The target is a phage tail protein from a Chloroflexota bacterium, and the binder is a nanobody, numbered sequentially along the chain shown.

Target sequence: MAFVDGNGSRFRIADVNGVARDLSAFITEVRGLPGARSLYEVTALGDSGARFNPSVDAVEFTLRGIYDDTTSAGVDVVLGALRYHTSPVVFEYAPSGFAASKPRYTGECWVRSYELASRAGGPVSWQATLQVEGVTTRIVGT

Starting nanobody: QVQLQESGGGLVQAGGSLRLSCAASGSISSNNNMGWYRQAPGKQREFVAISTGRRAMYAGSVKGRFTISRDNAKNTVYLQMNSLEPEDTAVYYCNVGQDRRDYWGQGTQVTVSA

Backbone model:
């Protein structure tokens, strides 16, 4: 059984075959979307503090979840395979779910890492780090 | 402001094919997503496919049968629907997302008879 807050956020991602996989049931935390602006320093000698100009965005975000032994193949299969995938894949993050008139964010990403952690006396957990490629587009969903 | 015009819907027998088109006009950003959604009577609107221009993502129920494609020069998105089943019967809506807004077409009816 998935660990899902019924009022919570939704996250789906294309697997290596381009099929949308809704991982929300396995996710307890999404951090870093839609992301932060990237800046580079242009501070000159004689400036009294740091000065910056904008550059291209380099958004990275994190998914965390609890491993469910009745449904484990879904996340493991999807994110594990994507770690070795040779192109970015489409993702969607819906902070308020996919309901009509609610926003969602769509973009392309790479799975940079997928890690499991086991601890005595608690559930197995996982964490994935994903790198956005290009821009994230806000869409008001179904 | 963006306006969307869908076409290509109709009645088709199971196993048949249809190609939907959606032309976008108005202030089209170079960074946009185009997609297709559908709504059967008495059901909630559901995701079918989305394209970022380079990549696509499909609902599992249509993968392998439907193909989304785009002609960026014409700001037009297509949905090639093959091996249609009666369960594909729905109003199909085009969606364009850009610049923190989205836009929806009026919908086109697809009816698949047994």
């Amino acid at each position: 059984m998935a660990f899902v807050d019924g009022n919570g956020s939704r996250f789906r991602i294309a697997d290596v075959n381009g099929v949308a996989r809704d991982l929300s049931a396995f996710i307890t935390e999404v951090r870093g979307l839609p992301g932060a602006r990237s800046l580079y320093e242009v501070t000159a000698l004689g400036d009294s503090g740091a000065r910056f100009n904008p550059s291209v965005d380099a958004v990275e975000f994190t998914l965390r979840g609890i491993y469910d032994d009745t449904t484990s193949a879904g996340v493991d299969v999807v994110l594990g395979a994507l770690r070795y995938h040779t192109s970015p894949v489409v993702f969607e993050y819906a902070p308020s779910g996919f309901a009509a008139s609610k926003p969602r964010y769509t973009g392309e990403c790479w799975v940079r890492s997928y890690e499991l952690a086991s601890r005595a006396g608690g559930p197995v957990s996982w964490q994935a780090t994903l790198q956005v490629e290009g821009v994230t587009t806000r869409i008001v969903g179904t | 402001q963006v306006q969307l015009q869908e076409s290509g819907g109709g009645l088709v027998q199971a196993g048949g094919s249809l190609r939907l088109s959606c032309a976008a006009s108005g202030s089209i950003s170079s960074n946009n997503n185009m997609g297709w959604y559908r709504q059967a009577p008495g059901k909630q609107r559901e995701f079918v496919a989305i394209s970022t221009g380079r990549r696509a993502m499909y609902a599992g129920s249509v993968k392998g049968r439907f193909t989304i494609s785009r002609d960026n020069a014409k700001n037009t998105v297509y949905l090639q629907m093959n091996s249609l089943e009666p369960e594909d019967t729905a109003v199909y809506y085009c969606n364009v997302g850009q610049d923190r807004r989205d836009y929806w077409g009026q919908g086109t009816q697809v009816t698949v008879s047994a």

Every structure and every binding effect described here is computed from models, and nothing has been measured in a laboratory.

The first mutant pairs R55S, in CDR2, with D99G, in CDR3. Predicted affinity rises, so both substitutions enter the working design. R55 hydrogen-bonds to the backbone of the target's P88 and packs against P88 and E108. S55 keeps the bond to P88 and adds one to E108, a reasonable role for a small polar side chain beside an acid. D99 has no steady contact, whereas G99 pairs backbone to backbone with the target's R138. The two changes arrive together, so their shares can't be separated.

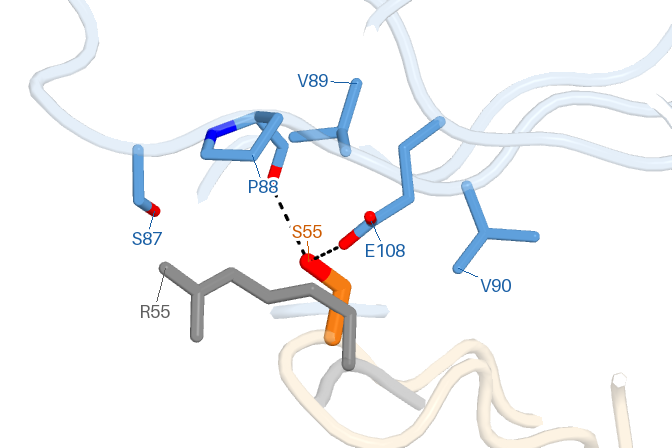
R55S in close-up, with the old side chain in gray, the new one in orange and the target's S87, P88, V89, V90 and E108 in blue. Dashes in these pictures mark polar contacts in a single prediction; the discussion ignores those that don't recur across predictions.

The next mutant carries A56T in CDR2 plus G99N and R100Y in CDR3. The combination is computed to be unfavorable, and the working design stays as it was. Before the change, A56 lightly touches the target's A14, G18 and V90, G99 pairs with the backbone of R138, and R100 sits near R138, where two positive charges should repel. Tyrosine removes that clash of charges, so a loss is not what this contact would suggest. The model gives no reliable placement for the new residues, and the cause stays open.

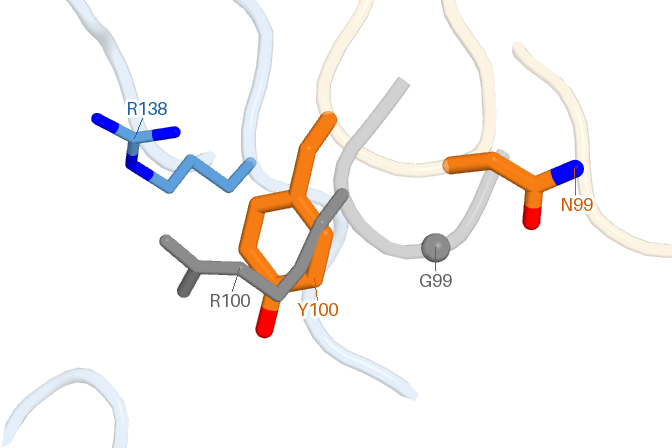
R100Y and G99N in CDR3, shown with the target's R138.

R54G, in CDR2, is tested alone. Predicted affinity falls sharply, and R54 is retained. In the working design this arginine forms salt bridges with two acids on the target, E108 and E133, and also packs against E133. Glycine has no side chain with which to replace any of this, and losing both the charge and the bulk probably explains the drop, although the mutant's own pose is uncertain.

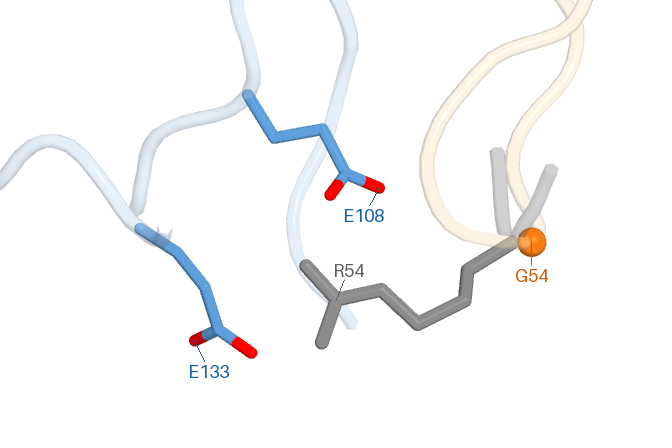
R54G laid onto the earlier design's pose, beside the target's E108 and E133.

I50Y in CDR2 is then combined with Q98S in CDR3. This mutant is computed to be highly unfavorable, and neither substitution is kept. The original contacts are modest: I50 lightly touches the target's V90 and T106, and Q98 does the same with T137. Tyrosine is much larger than isoleucine and may simply not fit here, but the modeled pose is too unsure to confirm it, and Q98S could also contribute.

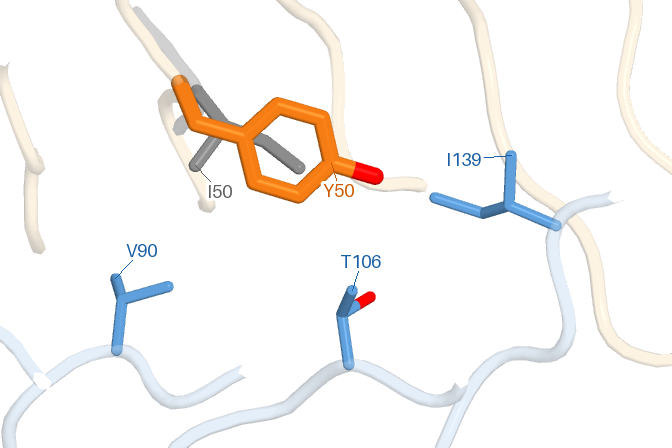
I50Y in CDR2, near the target's V90, T106 and I139.

R54 changes again, this time as R54H, together with G99N. Predicted affinity is about level with the working design, which is left unchanged. H54 loses both salt bridges and only grazes the target's E108, while N99 keeps the backbone pairing with R138. Elsewhere, R45 and W104 let go of T142, and D102 exchanges a hydrogen bond to the backbone of V140 for a salt bridge with R104. The backbone of S55 gains a bond to E108, and M57 packs against R12. These gains may offset the losses, which would make the even result understandable.

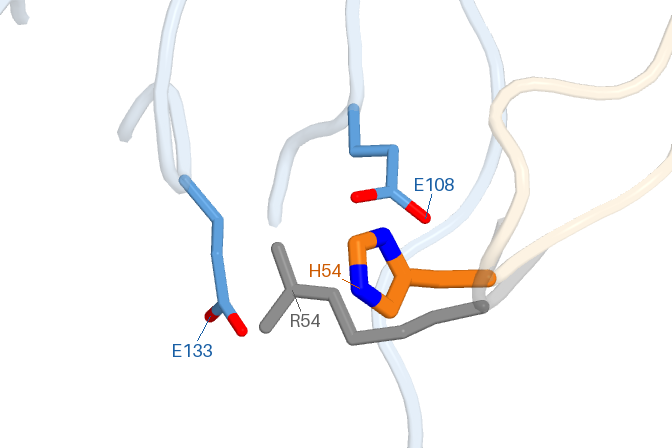
R54H in CDR2, facing the target's E108 and E133.

Another mutant brings together A56G and Y58W in CDR2 and G97F in CDR3. Predicted affinity falls by a large margin, and all three are dropped. Y58 matters in the working design through its backbone, which pairs with the target's G18 and A20. A56 and G97 make only light contacts, the latter with T137 and I139. Phenylalanine adds a great deal of bulk at a position that held none, so crowding is a plausible cause, but no confident pose shows it and the three effects are mixed.

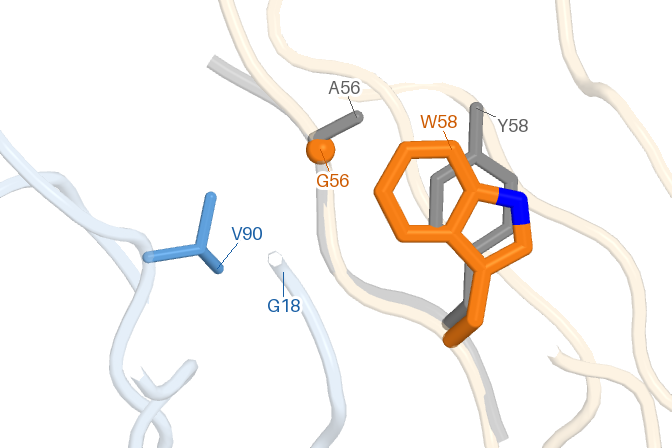
Y58W and A56G in CDR2, with the target's G18 and V90.

G53R is a single substitution in CDR2. It is computed to be favorable, and R53 joins the working design. G53 has no steady contact with the target, while R53 forms a salt bridge with E133, a natural match of opposite charges. Y37 now packs against the target's R104, and I50 and T52 against V90. There are costs too: R54 gives up its salt bridge with E108, S55 its packing on E108, and N31 its packing on V135.

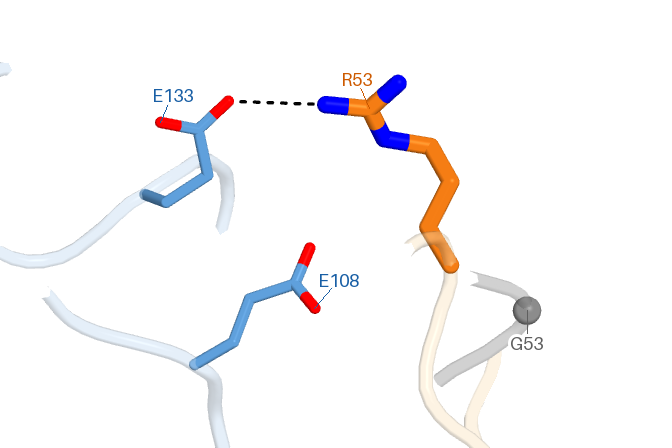
G53R in CDR2, next to the target's E108 and E133.

The same position is changed again by R53P, alongside G97I in CDR3. Predicted affinity drops steeply, and the working design keeps R53 and G97. Proline cannot supply the positive charge that meets the target's E133, which is one likely source of the loss. Isoleucine also puts bulk where G97 only brushes T137 and I139. The model doesn't place either new residue with confidence, so the damage can't be assigned.

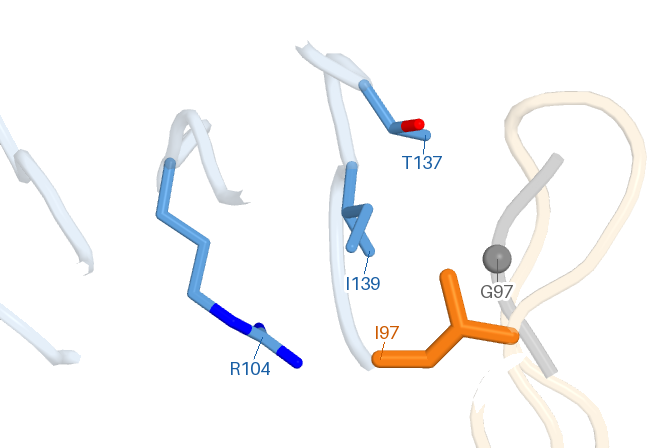
G97I in CDR3, with the target's R104, T137 and I139.

N33L, in CDR1, is made on its own. The substitution is computed to be unfavorable, and N33 stays. The asparagine hydrogen-bonds to the target's T137; the leucine packs against T106 and T137 instead. Its side chain is nonpolar and cannot make that bond, so in this setting the exchange seems to cost more than it returns. I50 also loses its packing on V90, and R53 its salt bridge with E133.

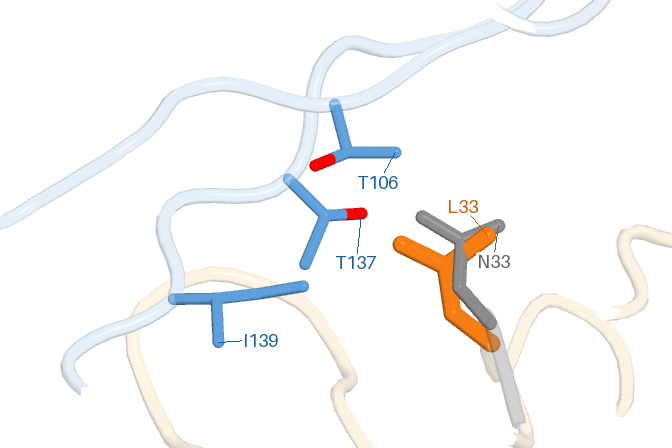
N33L in CDR1, against the target's T106, T137 and I139.

Two positions earlier in CDR1, N31L is tried alone. Predicted affinity hardly moves, and N31 remains. The asparagine has only a light touch on the target's V135, and the leucine has no steady contact at all, so there is little at this position to win or lose. Nearby, M57 gains packing on R12 while I50 loses its packing on V90.

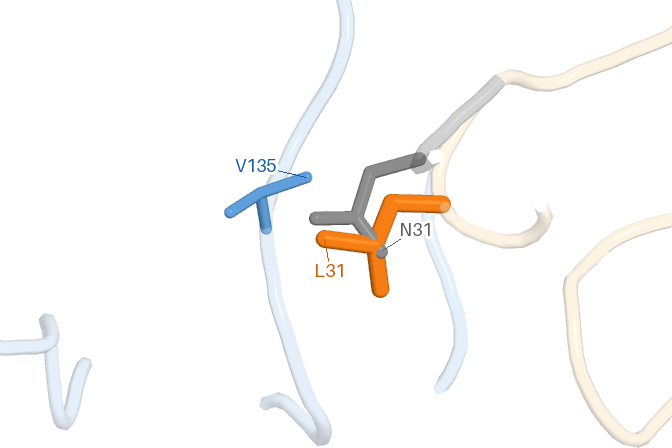
N31L in CDR1, close to the target's V135.

The following mutant joins N33I, Y58F and G97R. Predicted affinity goes down by a wide margin, and none of the three is adopted. I33 packs on the target's T106 but gives up the hydrogen bond to T137. F58 preserves the backbone pairing with G18 and A20. R97 looks busy: it forms a salt bridge with E92, a hydrogen bond to T106 and packing on I139. It also lies close to R104, and repulsion between the two positive charges may contribute to the poor result. Packing by Y37, T52 and M57 is lost as well.

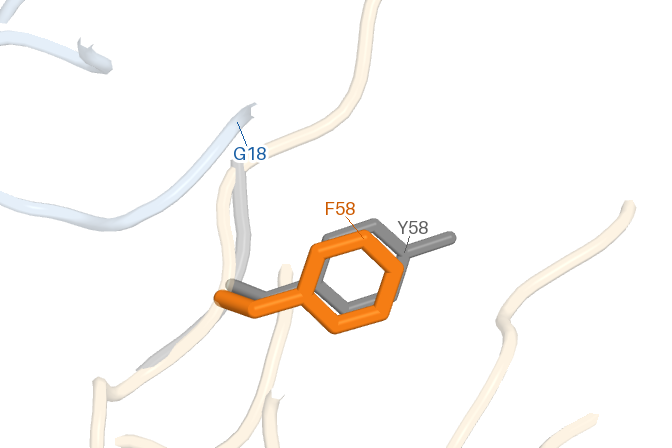
Y58F in CDR2, at the target's G18.

G99A, in CDR3, is a lone substitution. It is computed to be roughly neutral, and G99 is retained. Alanine loses the backbone pairing with the target's R138 and is left with light touches on T136, T137 and R138. The contacts don't show what makes up for the missing bond.

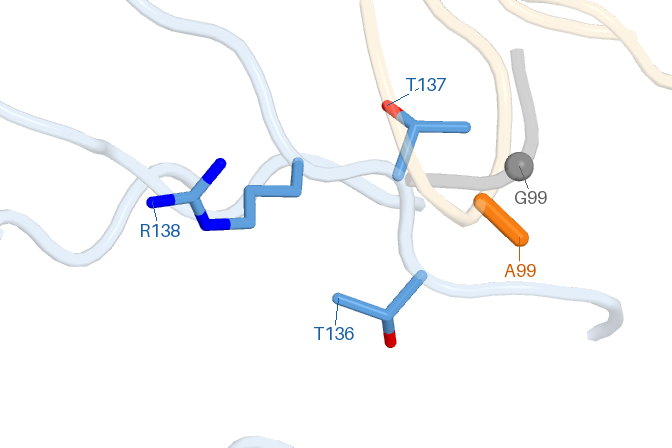
G99A in CDR3, beside the target's T136, T137 and R138.

CDR2 next receives T52N and R54Q together. Predicted affinity falls, and both are set aside. T52 packs against the target's V90 and E108 and hydrogen-bonds to E108; N52 keeps only the packing on E108. Q54 still packs on P88, and its backbone still bonds to E108, but its salt bridge with E133 becomes an ordinary hydrogen bond. Glutamine is uncharged, which probably weakens its hold on an acid, though the share of each substitution is unknown.

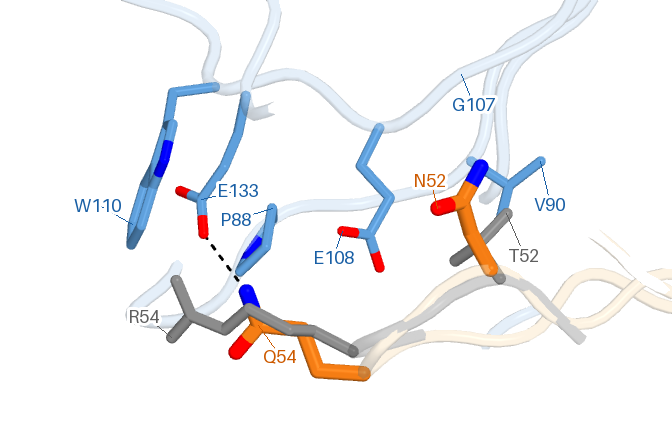
R54Q and T52N in CDR2, with the target's P88, V90, G107, E108, W110 and E133.

T52G then tests position 52 alone. The change is computed to be favorable, and G52 enters the working design. On paper it gives up contacts, since only light touches on the target's V90 and E108 remain. Around it, N32 packs on T137, F47 packs on A20, and N33 moves its hydrogen bond from T137 to T106. Y37 loses its packing on R104, and R53 its salt bridge with E133. Removing a side chain may give the neighbors room to settle better, but the contact list alone doesn't prove it.

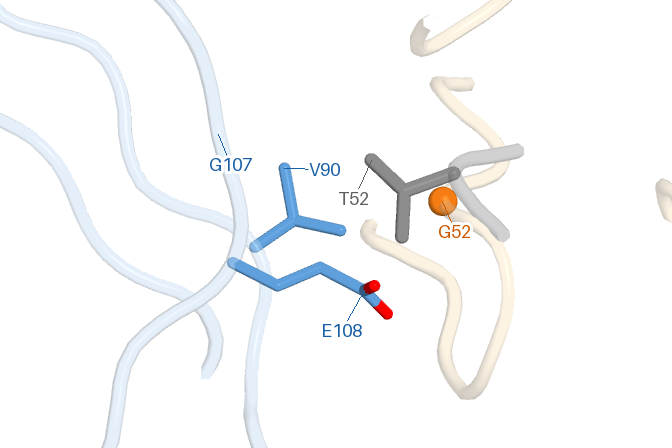
T52G in CDR2, near the target's V90, G107 and E108.

A triple mutant combines N31I and N33L in CDR1 with D102S in CDR3. Predicted affinity rises, and all three substitutions are carried forward. I31 has no steady contact. L33 packs on the target's T106 and T137, and S102 hydrogen-bonds to the backbone of R138 while packing on I139. D102 had bonded to the backbone of V140 instead. N32 and the backbone of G99 now each bond to T137. R100, no longer crowding R138, forms a salt bridge with D57, and that attraction of opposite charges may be part of the gain. N33L was unfavorable alone in an earlier background, so its own contribution here is unclear.

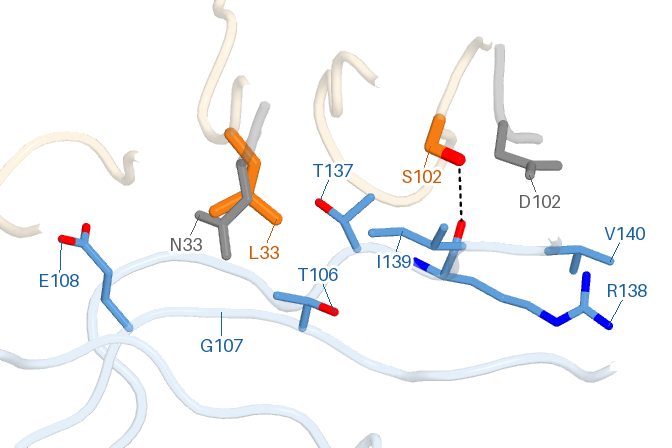
D102S and N33L, with the target's T106, G107, E108, T137, R138, I139 and V140.

Y58T, G97K and R100H make up another triple mutant. It is computed to be strongly unfavorable, and the working design is unchanged. T58 keeps the backbone pairing with the target's G18 and A20, and K97 packs on T106, T137 and I139. H100 packs on V135 and bonds to the backbone of T136, but the salt bridge with D57 and the backbone pairing with R138 are gone. Losing that charge pair is a likely part of the drop. N32 also loses its bond to T137.

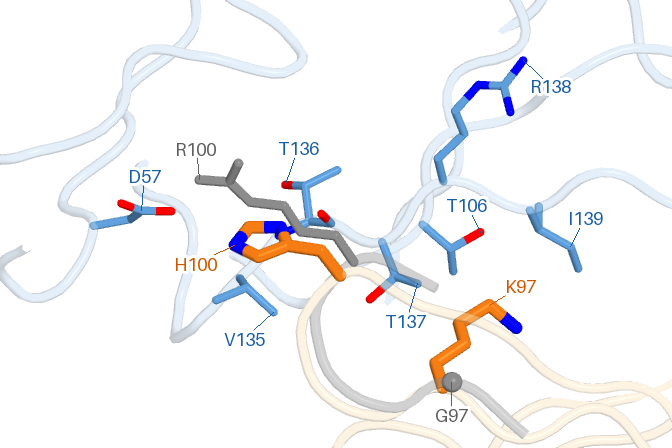
R100H and G97K in CDR3, with the target's D57, T106, V135, T136, T137, R138 and I139.

The best design overall is therefore the one carrying R55S, D99G, G53R, T52G, N31I, N33L and D102S, with a predicted affinity far above that of the starting nanobody.

Final nanobody: QVQLQESGGGLVQAGGSLRLSCAASGSISSINLMGWYRQAPGKQREFVAISGRRSAMYAGSVKGRFTISRDNAKNTVYLQMNSLEPEDTAVYYCNVGQGRRSYWGQGTQVTVSA

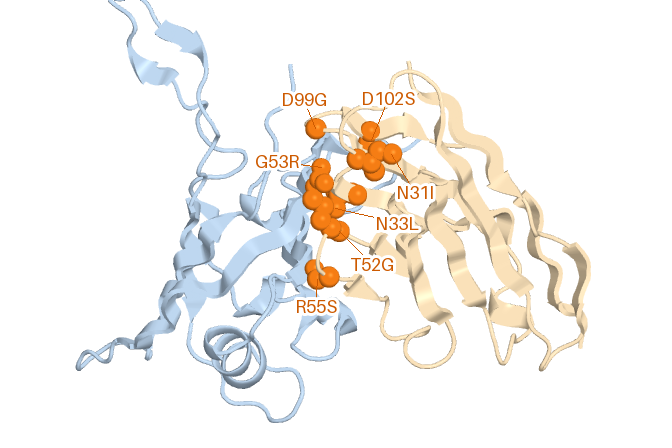
The whole final complex, with the target in pale blue, the binder in pale orange and the side chains that differ from the start as orange spheres.

What do the predictions favor against this target? Its acids, E108 and E133, reward positive charge in CDR2. Arginine is the best choice seen at 54: glycine alone is far worse, glutamine is worse in company with T52N, and histidine breaks even only alongside G99N. Arginine also beats glycine at 53, although its salt bridge comes and goes between models. Position 52 favors glycine over threonine, and a small polar serine suits 55, though it was tested only together with D99G.

The strand around G18 and A20 pairs with the backbone at 58. Tryptophan, phenylalanine and threonine there all appear in losing combinations, so tyrosine is the safer choice, without proof that the side chain is decisive. M57 fills a largely nonpolar patch of I13, A14, A20 and V90, and was never varied. Isoleucine at 50 is best left alone, since tyrosine appears in a far worse pair.

In CDR3, small is the safe choice at 97: phenylalanine, isoleucine, arginine and lysine each feature in a much weaker mutant, though never alone. Position 99 tolerates alanine. Arginine at 100 is worth keeping where it can reach D57, and serine at 102 belongs to a favorable trio. In CDR1, 31 matters little, while leucine at 33 seems to depend on its surroundings. Above all, avoid adding bulk at 97 or stripping the charge from 54.